Student: The target is a DUF2283 domain-containing protein from Leptospiraceae.

Target sequence: MNQAEKFKKTLERYIDYRGIDIILHLKNGTVIELDKNRRLNGDIVIKNGKTGIVAEIEISEIQKAEFFAA

Starting nanobody, numbered sequentially along the chain: QVQLVESGGGLVRPGGSLRLSCAASGSDSPINIMGWYRQAPGKQRELVARIFNGGTTNYADSVKGRFTISRDNAKNAVYLQMNSLKPEDTAVYYCNAKLYSSEIENYWGQGTQVTVSS

The two are predicted to dock like this:
């Protein structure tokens, strides 16, 4: 399994994990904070808000993900 | 703020083709998703096709194989090639752009009419 596949699998595990927050750092410098209202759909990370989807991020655009206890 | 200018709508016979163009201006931030929605009279606005900065695409089932979305990131432009047009494709087509921000800002064009009729 190459590094890209390992990154995606790790992100999949933590996206579904409760009790943590996630900070995504994108290749273009954008920072997206994910609370518990998140999902992975294929290769797209989804951030939900109260009224629907508020962000959709291609996994390939993510430089790094940081995980924090919530 | 982001301004979206659409072009390319028109009247065409069934089986014909049209190409929609949309250019975004005024954005200081990268545009994550650009796409096309359509609304026929008496119906809700529906997604037709969208494309992410990295090239991921999504299409409505009703247009797969007939429509192709593409994007020029250097120009902040999105295009919809519509082939094999059917009367049911008749609608106002709206360009849409979404930024990356944690508060999704959603920008809409004013729409361009596409009419497919014998």
């Amino acid at each position: 399994m190459n590094q890209a596949e390992k990154f995606k699998k790790t992100l999949e595990r933590y996206i579904d994990y409760r009790g943590i927050d996630i900070i995504l750092h994108l290749k273009n410098g954008t920072v997206i904070e994910l609370d518990k209202n998140r999902r992975l759909n294929g290769d797209i990370v989804i951030k939900n808000g109260k009224t629907g989807i508020v962000a959709e991020i291609e996994i390939s655009e993510i430089q790094k993900a940081e995980f924090f206890a919530a | 703020q982001v301004q979206l200018v659409e072009s390319g709508g028109g009247l065409v016979r069934p089986g014909g083709s049209l190409r929609l163009s949309c250019a975004a201006s005024g954005s200081d931030s990268p545009i994550n998703i650009m796409g096309w929605y359509r609304q026929a009279p008496g119906k809700q606005r529906e997604l037709v096709a969208r494309i992410f900065n990295g090239g991921t695409t999504n299409y409505a089932d009703s247009v797969k194989g007939r429509f192709t979305i593409s994007r020029d990131n250097a120009k902040n432009a999105v295009y919809l090639q519509m082939n094999s047009l059917k009367p049911e494709d008749t609608a106002v087509y709206y360009c849409n752009a979404k930024l990356y921000s944690s508060e999704i800002e959603n920008y809409w064009g004013q729409g361009t009419q596409v009419t497919v009729s014998s």

Tutor: The complexes here are models, so every structure and binding outcome is computed rather than measured.

Student: In the first round, does F52Y/G55A leave binding intact?

Tutor: No, predicted binding suffers. In the binder's CDR2, F52 rests against target I44, E56 and E58, while G55 grazes E58. The variant has no reliable pose. An added hydroxyl or methyl may crowd this patch, but their effects can't be separated.

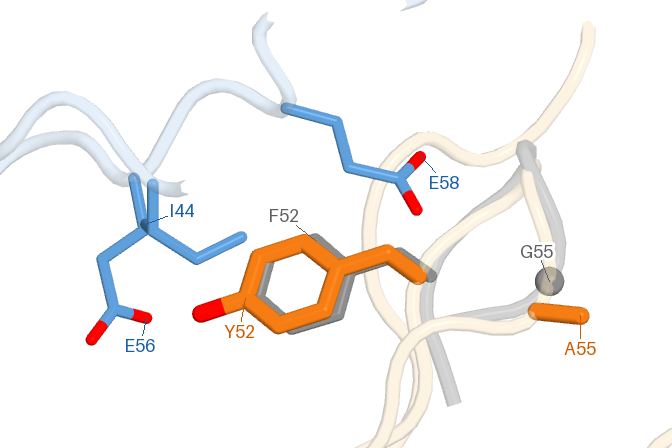
F52Y/G55A near target I44, E56 and E58, with old side chains gray, new ones orange and target residues blue. In every panel, a dashed line is a polar contact in that particular model; only those that persist from model to model count as bonds in the text.

Student: Is binding better after G55P, or not?

Tutor: Not better; it's predicted to be worse. The light touch on target E58 gives way to an uncertain placement. Glycine allows backbone angles that proline forbids, and this turn may need them.

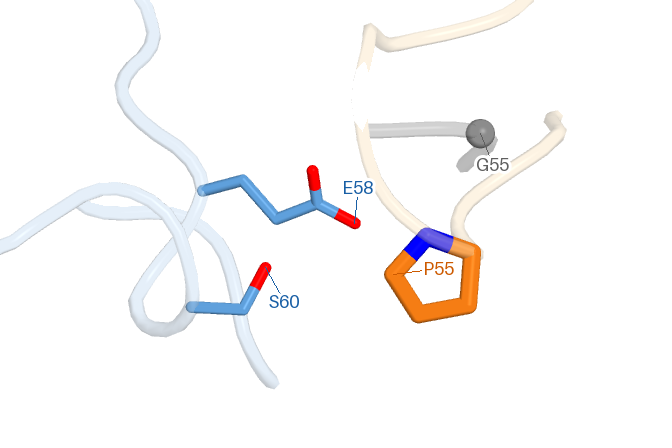
G55P near target E58 and S60.

Student: Can you tell me whether Y100Q/I104L improves or worsens binding?

Tutor: It worsens predicted binding. In CDR3, Y100 lies against target L26, T30 and I57, while I104 has no stable contact. The variant doesn't dock convincingly. Losing a ring from a largely nonpolar patch is a plausible cause, though I104L may contribute.

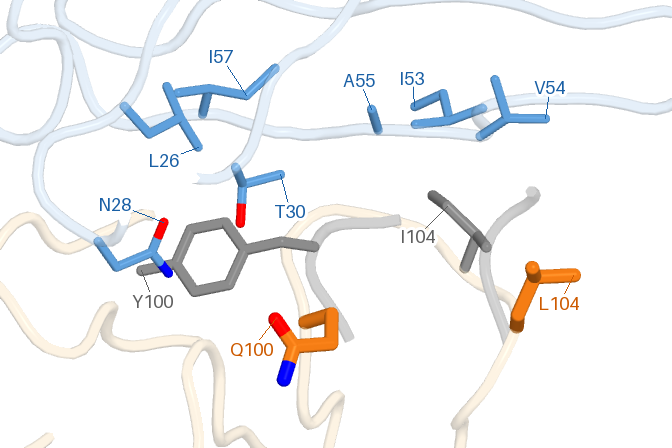
Y100Q/I104L near target L26, T30, V54 and I57.

Student: After F52I/Y100T, how well does the nanobody bind?

Tutor: Probably less well, the models say. The rings that cover target I44 and L26 both become smaller, branched side chains, and no clear pose emerges. Either could leave a gap.

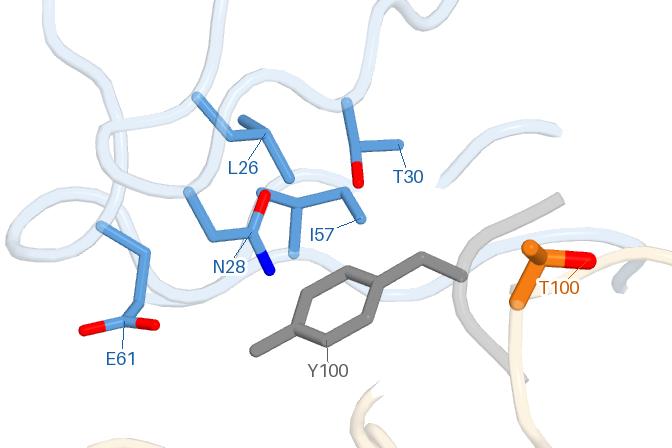
Y100T laid onto the earlier pose, near target L26, T30 and I57.

Student: Does G54S hurt or help?

Tutor: It hurts predicted binding. The binder's G54 hydrogen-bonds through its backbone to target E58, and with serine the complex becomes uncertain. The turn may need glycine's flexibility or small size.

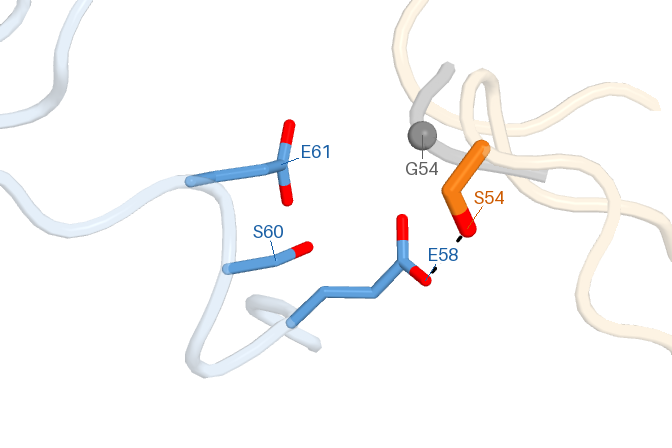
G54S near target E58, S60 and E61.

Student: Does T56K leave binding intact?

Tutor: No, it's expected to impair binding. The binder's T56 nestles against target E58, hydrogen-bonding through both backbone and side chain. Lysine yields no dependable pose. Its charge complements glutamate, but it probably can't reproduce the short reach of threonine's hydroxyl.

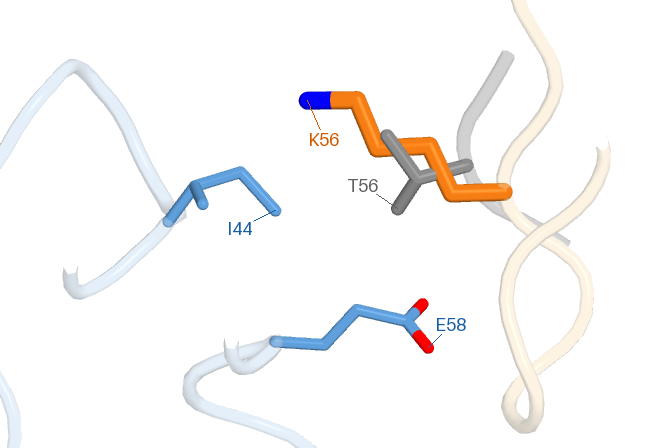
T56K near target I44 and E58.

Student: Is binding better with Y100E?

Tutor: No, it's modelled as worse, with no settled pose. Glutamate replaces the ring over target L26 and I57 with a charge that is costly to bury, and nearby target E61 may repel it.

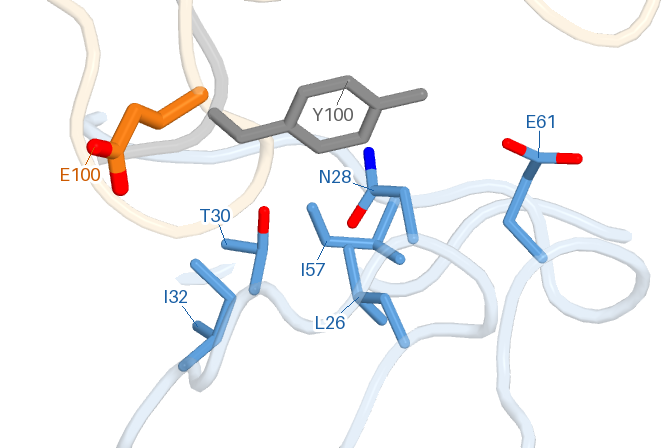
Y100E laid onto the earlier pose, near target L26, I57 and E61.

Student: Does I104V improve or worsen binding?

Tutor: Neither; the prediction looks neutral. Valine settles against target V54, where isoleucine has no lasting contact, but the binder's N53 loses its hydrogen bond to target E61. The two may offset each other. The starting design remains the current lead.

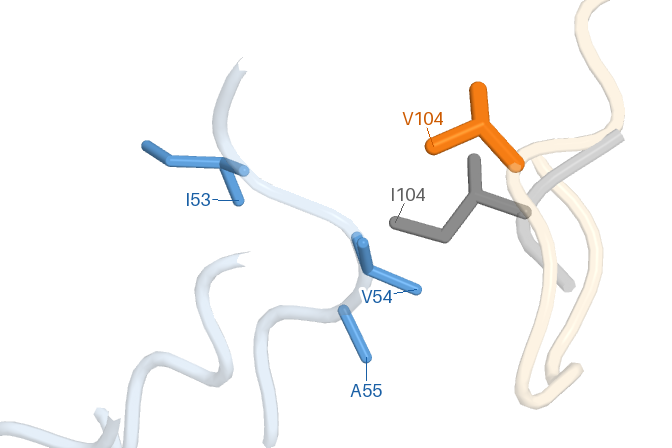
I104V near target I53, V54 and A55.

Student: How well does it bind after D28P/S102T?

Tutor: Probably less well, by the prediction. The binder's D28, in CDR1, has no consistent target contact, and S102, in CDR3, only brushes target V54. The variant can't be placed reliably, and those sparse contacts don't explain why.

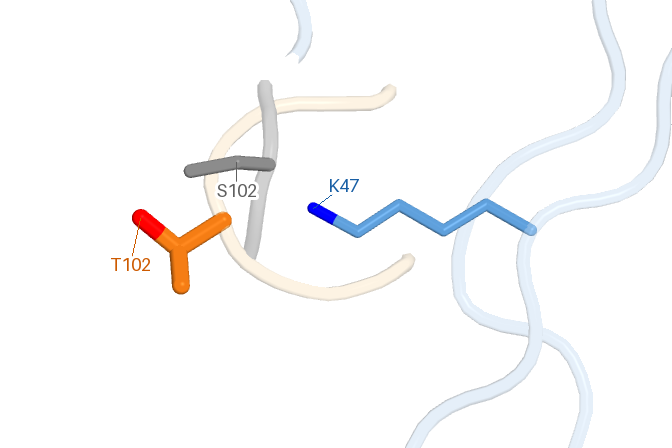
S102T near target K47.

Student: Does Y100F hurt or help?

Tutor: It helps predicted binding greatly. The ring keeps target L26 and trades T30 and I57 for N28 and E61, while the binder's S102 gains a backbone hydrogen bond to target K47. Only a hydroxyl is removed, so I infer that this patch suits a ring without a polar tip. Y100F carries forward as the current lead.

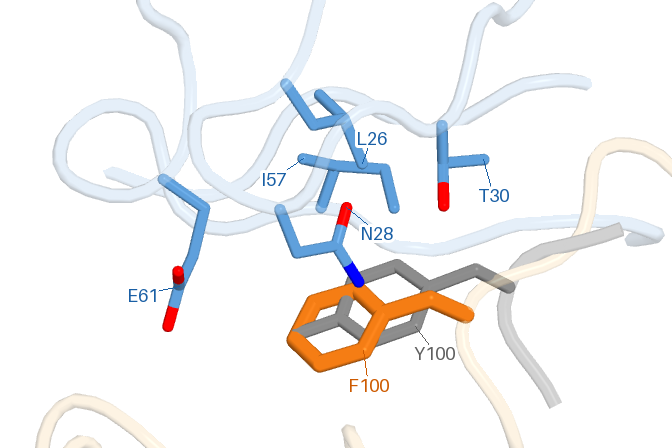
Y100F near target L26, N28, T30, I57 and E61.

Student: Does adding I104P leave binding intact?

Tutor: No, predicted binding falls sharply. In the current lead, I104 leans on target V54; with proline there is no trustworthy pose. Since valine is tolerated earlier, proline's rigid backbone and missing amide hydrogen are the likelier problem.

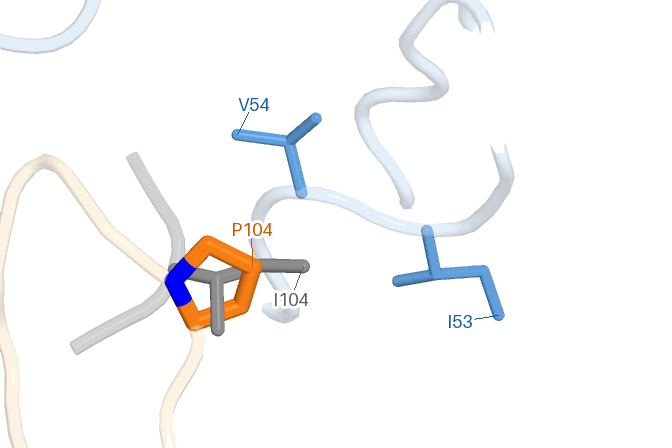
I104P near target I53 and V54.

Student: Is binding better after R50K/F52S, or not?

Tutor: It's predicted to be much worse. The binder's R50 forms a salt bridge with target E56, and F52 covers I44, E56 and E58. The variant's placement is unresolved. Lysine keeps the charge but changes its geometry, and serine gives up the ring, so either could be responsible.

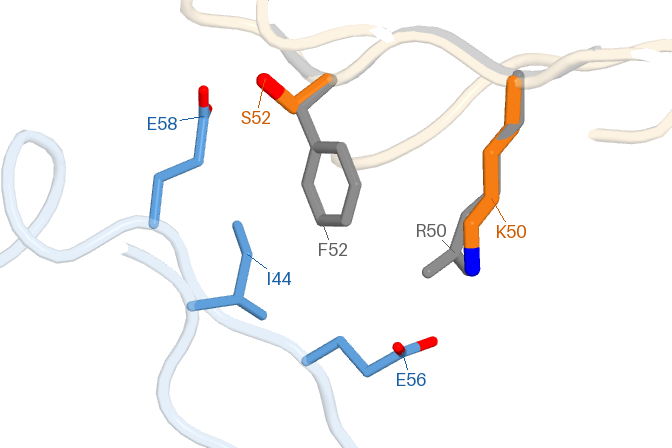
R50K/F52S laid onto the earlier pose, near target I44, E56 and E58.

Student: Does N53R/F100Y improve or worsen binding?

Tutor: It worsens it substantially in the models, leaving no credible pose. The binder's N53 hydrogen-bonds to target E61, which F100 also touches, along with L26 and N28. Restoring tyrosine undoes an earlier gain, and arginine's share isn't isolated here.

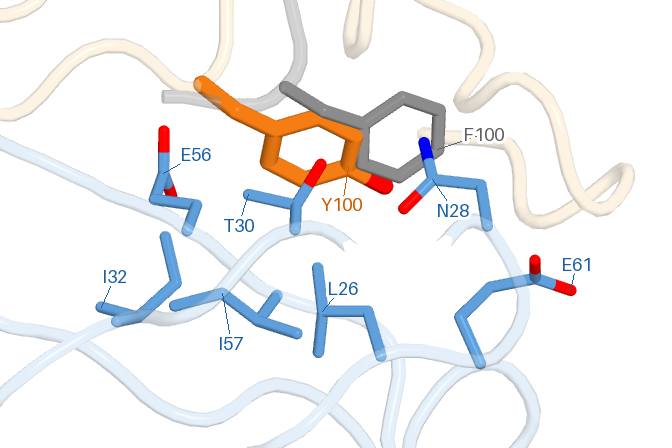
F100Y near target L26, N28, T30 and E61.

Student: After G54A, how well does it bind?

Tutor: Probably far less well, as computed. Alanine keeps the backbone hydrogen bond to target E58, but binder F100 loses target N28, and binder S102 loses its backbone bond to target K47. Together with G54S, this suggests that even a small side chain here disturbs how the binder sits.

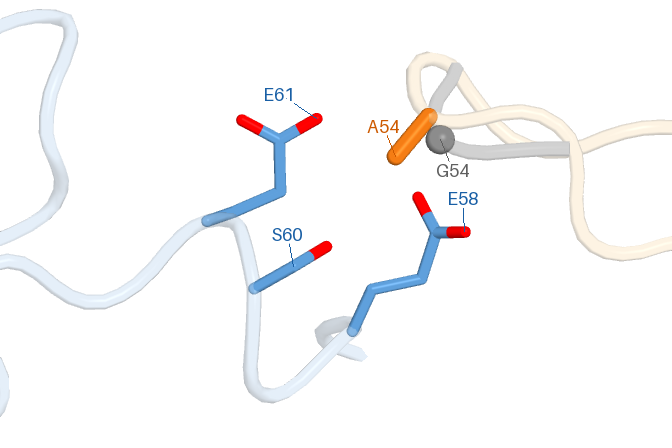
G54A near target E58, S60 and E61.

Student: Does S102V/E103R hurt or help?

Tutor: It hurts predicted binding badly. The binder's S102 sits against target I32 and bonds to K47, while E103 skims V54. No firm pose remains. Valine's branching could crowd the site, or arginine could repel K47; the pair doesn't tell us which.

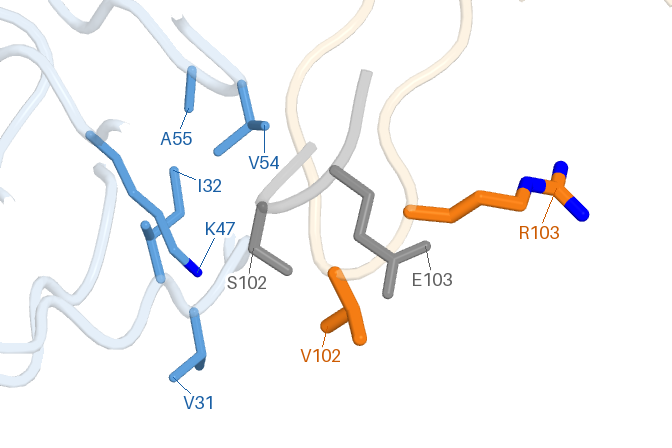
S102V/E103R laid onto the earlier pose, near target I32, K47 and V54.

Student: Does F100R/S101A leave binding intact?

Tutor: No, a large loss is predicted, and the docking becomes uncertain. The binder's F100 meets target L26, N28 and E61, while S101 lightly touches I32, V54 and A55. A charge in place of the ring plausibly fits poorly, as with Y100E, though S101A isn't tested alone.

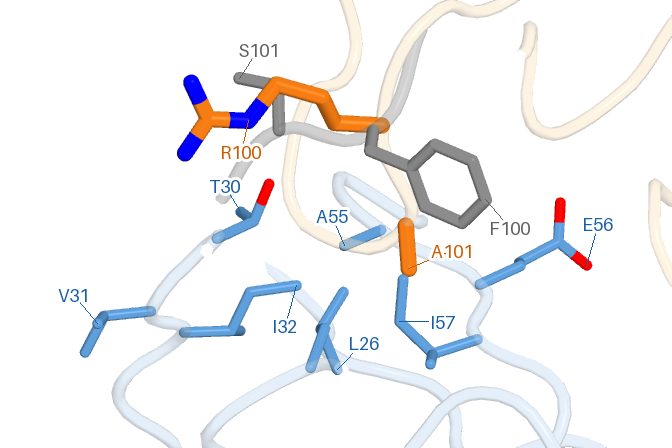
F100R/S101A laid onto the earlier pose, near target L26, T30, I32 and A55.

Student: Is binding better after N53H/N106D, or not?

Tutor: Much better, in the prediction. Like asparagine, H53 lies against target E61 and hydrogen-bonds to it, and the binder's G55 gains a backbone bond to target E58. Position 106, in CDR3, makes no stable contact before or after. Histidine may seat the turn better, or aspartate may act indirectly, so neither gets sole credit. Both join Y100F in the current lead.

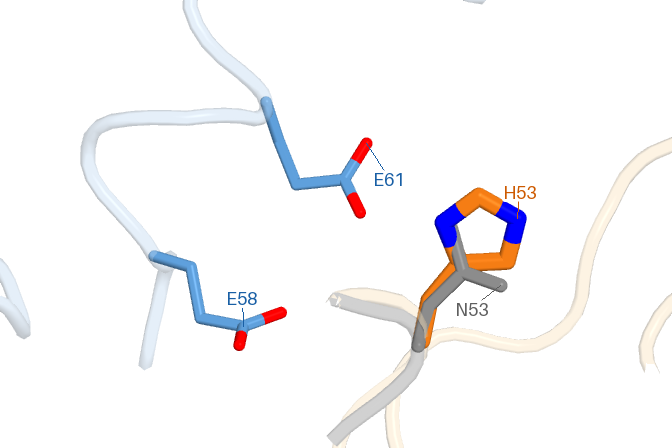
N53H near target E58 and E61.

Student: Does H53R improve or worsen binding?

Tutor: It worsens predicted binding by a wide margin. Arginine only grazes target E58 and E61, giving up histidine's hydrogen bond. The binder's S102 also loses its bonds to target K47, and I104 loses its backbone pairing with target V54. Despite its favorable charge, arginine seems too long for a site that accommodates asparagine and histidine.

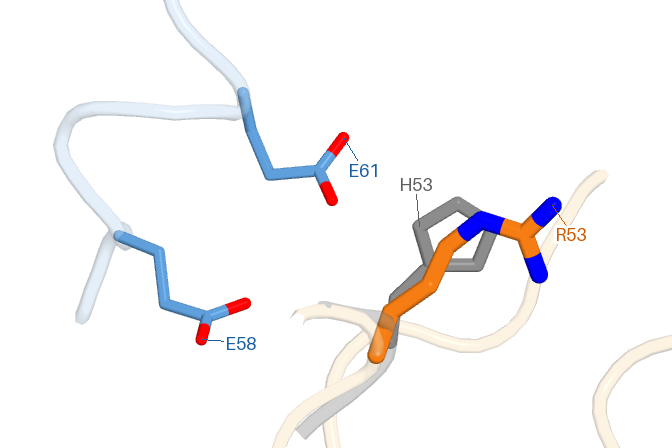
H53R near target E58 and E61.

Student: Which design comes out best overall?

Tutor: The one carrying N53H/Y100F/N106D. Its modelled interface is confident, and its predicted binding is far better than the starting design's.

Final sequence: QVQLVESGGGLVRPGGSLRLSCAASGSDSPINIMGWYRQAPGKQRELVARIFHGGTTNYADSVKGRFTISRDNAKNAVYLQMNSLKPEDTAVYYCNAKLFSSEIEDYWGQGTQVTVSS

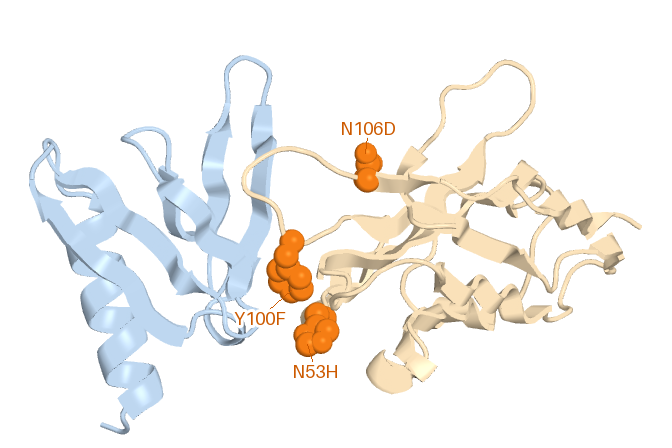
The whole final complex, with the target pale blue, the binder pale orange and side chains that differ from the start as orange spheres.

Student: What does this target want from a binder?

Tutor: The predictions favor a close fit to the acidic stretch at target E56, E58 and E61. On the binder, that means R50 for the salt bridge to E56, N32 bonding to E56's backbone, and F52's ring across I44, E56 and E58. They favor a compact hydrogen-bonding side chain at 53 facing E61, with histidine in the best design, then glycines at 54 and 55 and threonine at 56, all three bonding to E58.

In CDR3, they favor phenylalanine at 100, which ends up against target L26, T30 and E61. Small, polar S102 meets target I32 and bonds to K47, while an aliphatic residue at 104 rests on target V54 and pairs with its backbone. The case for R50, F52 and S102 is less direct, since they change only alongside other edits.

The models disfavor side chains at 54, proline at 55 or 104, and a hydroxyl or charge at 100. They also disfavor long, positive side chains at 53 and 56: even beside the target's glutamates, shape and hydrogen-bond geometry appear to matter more than opposite charge.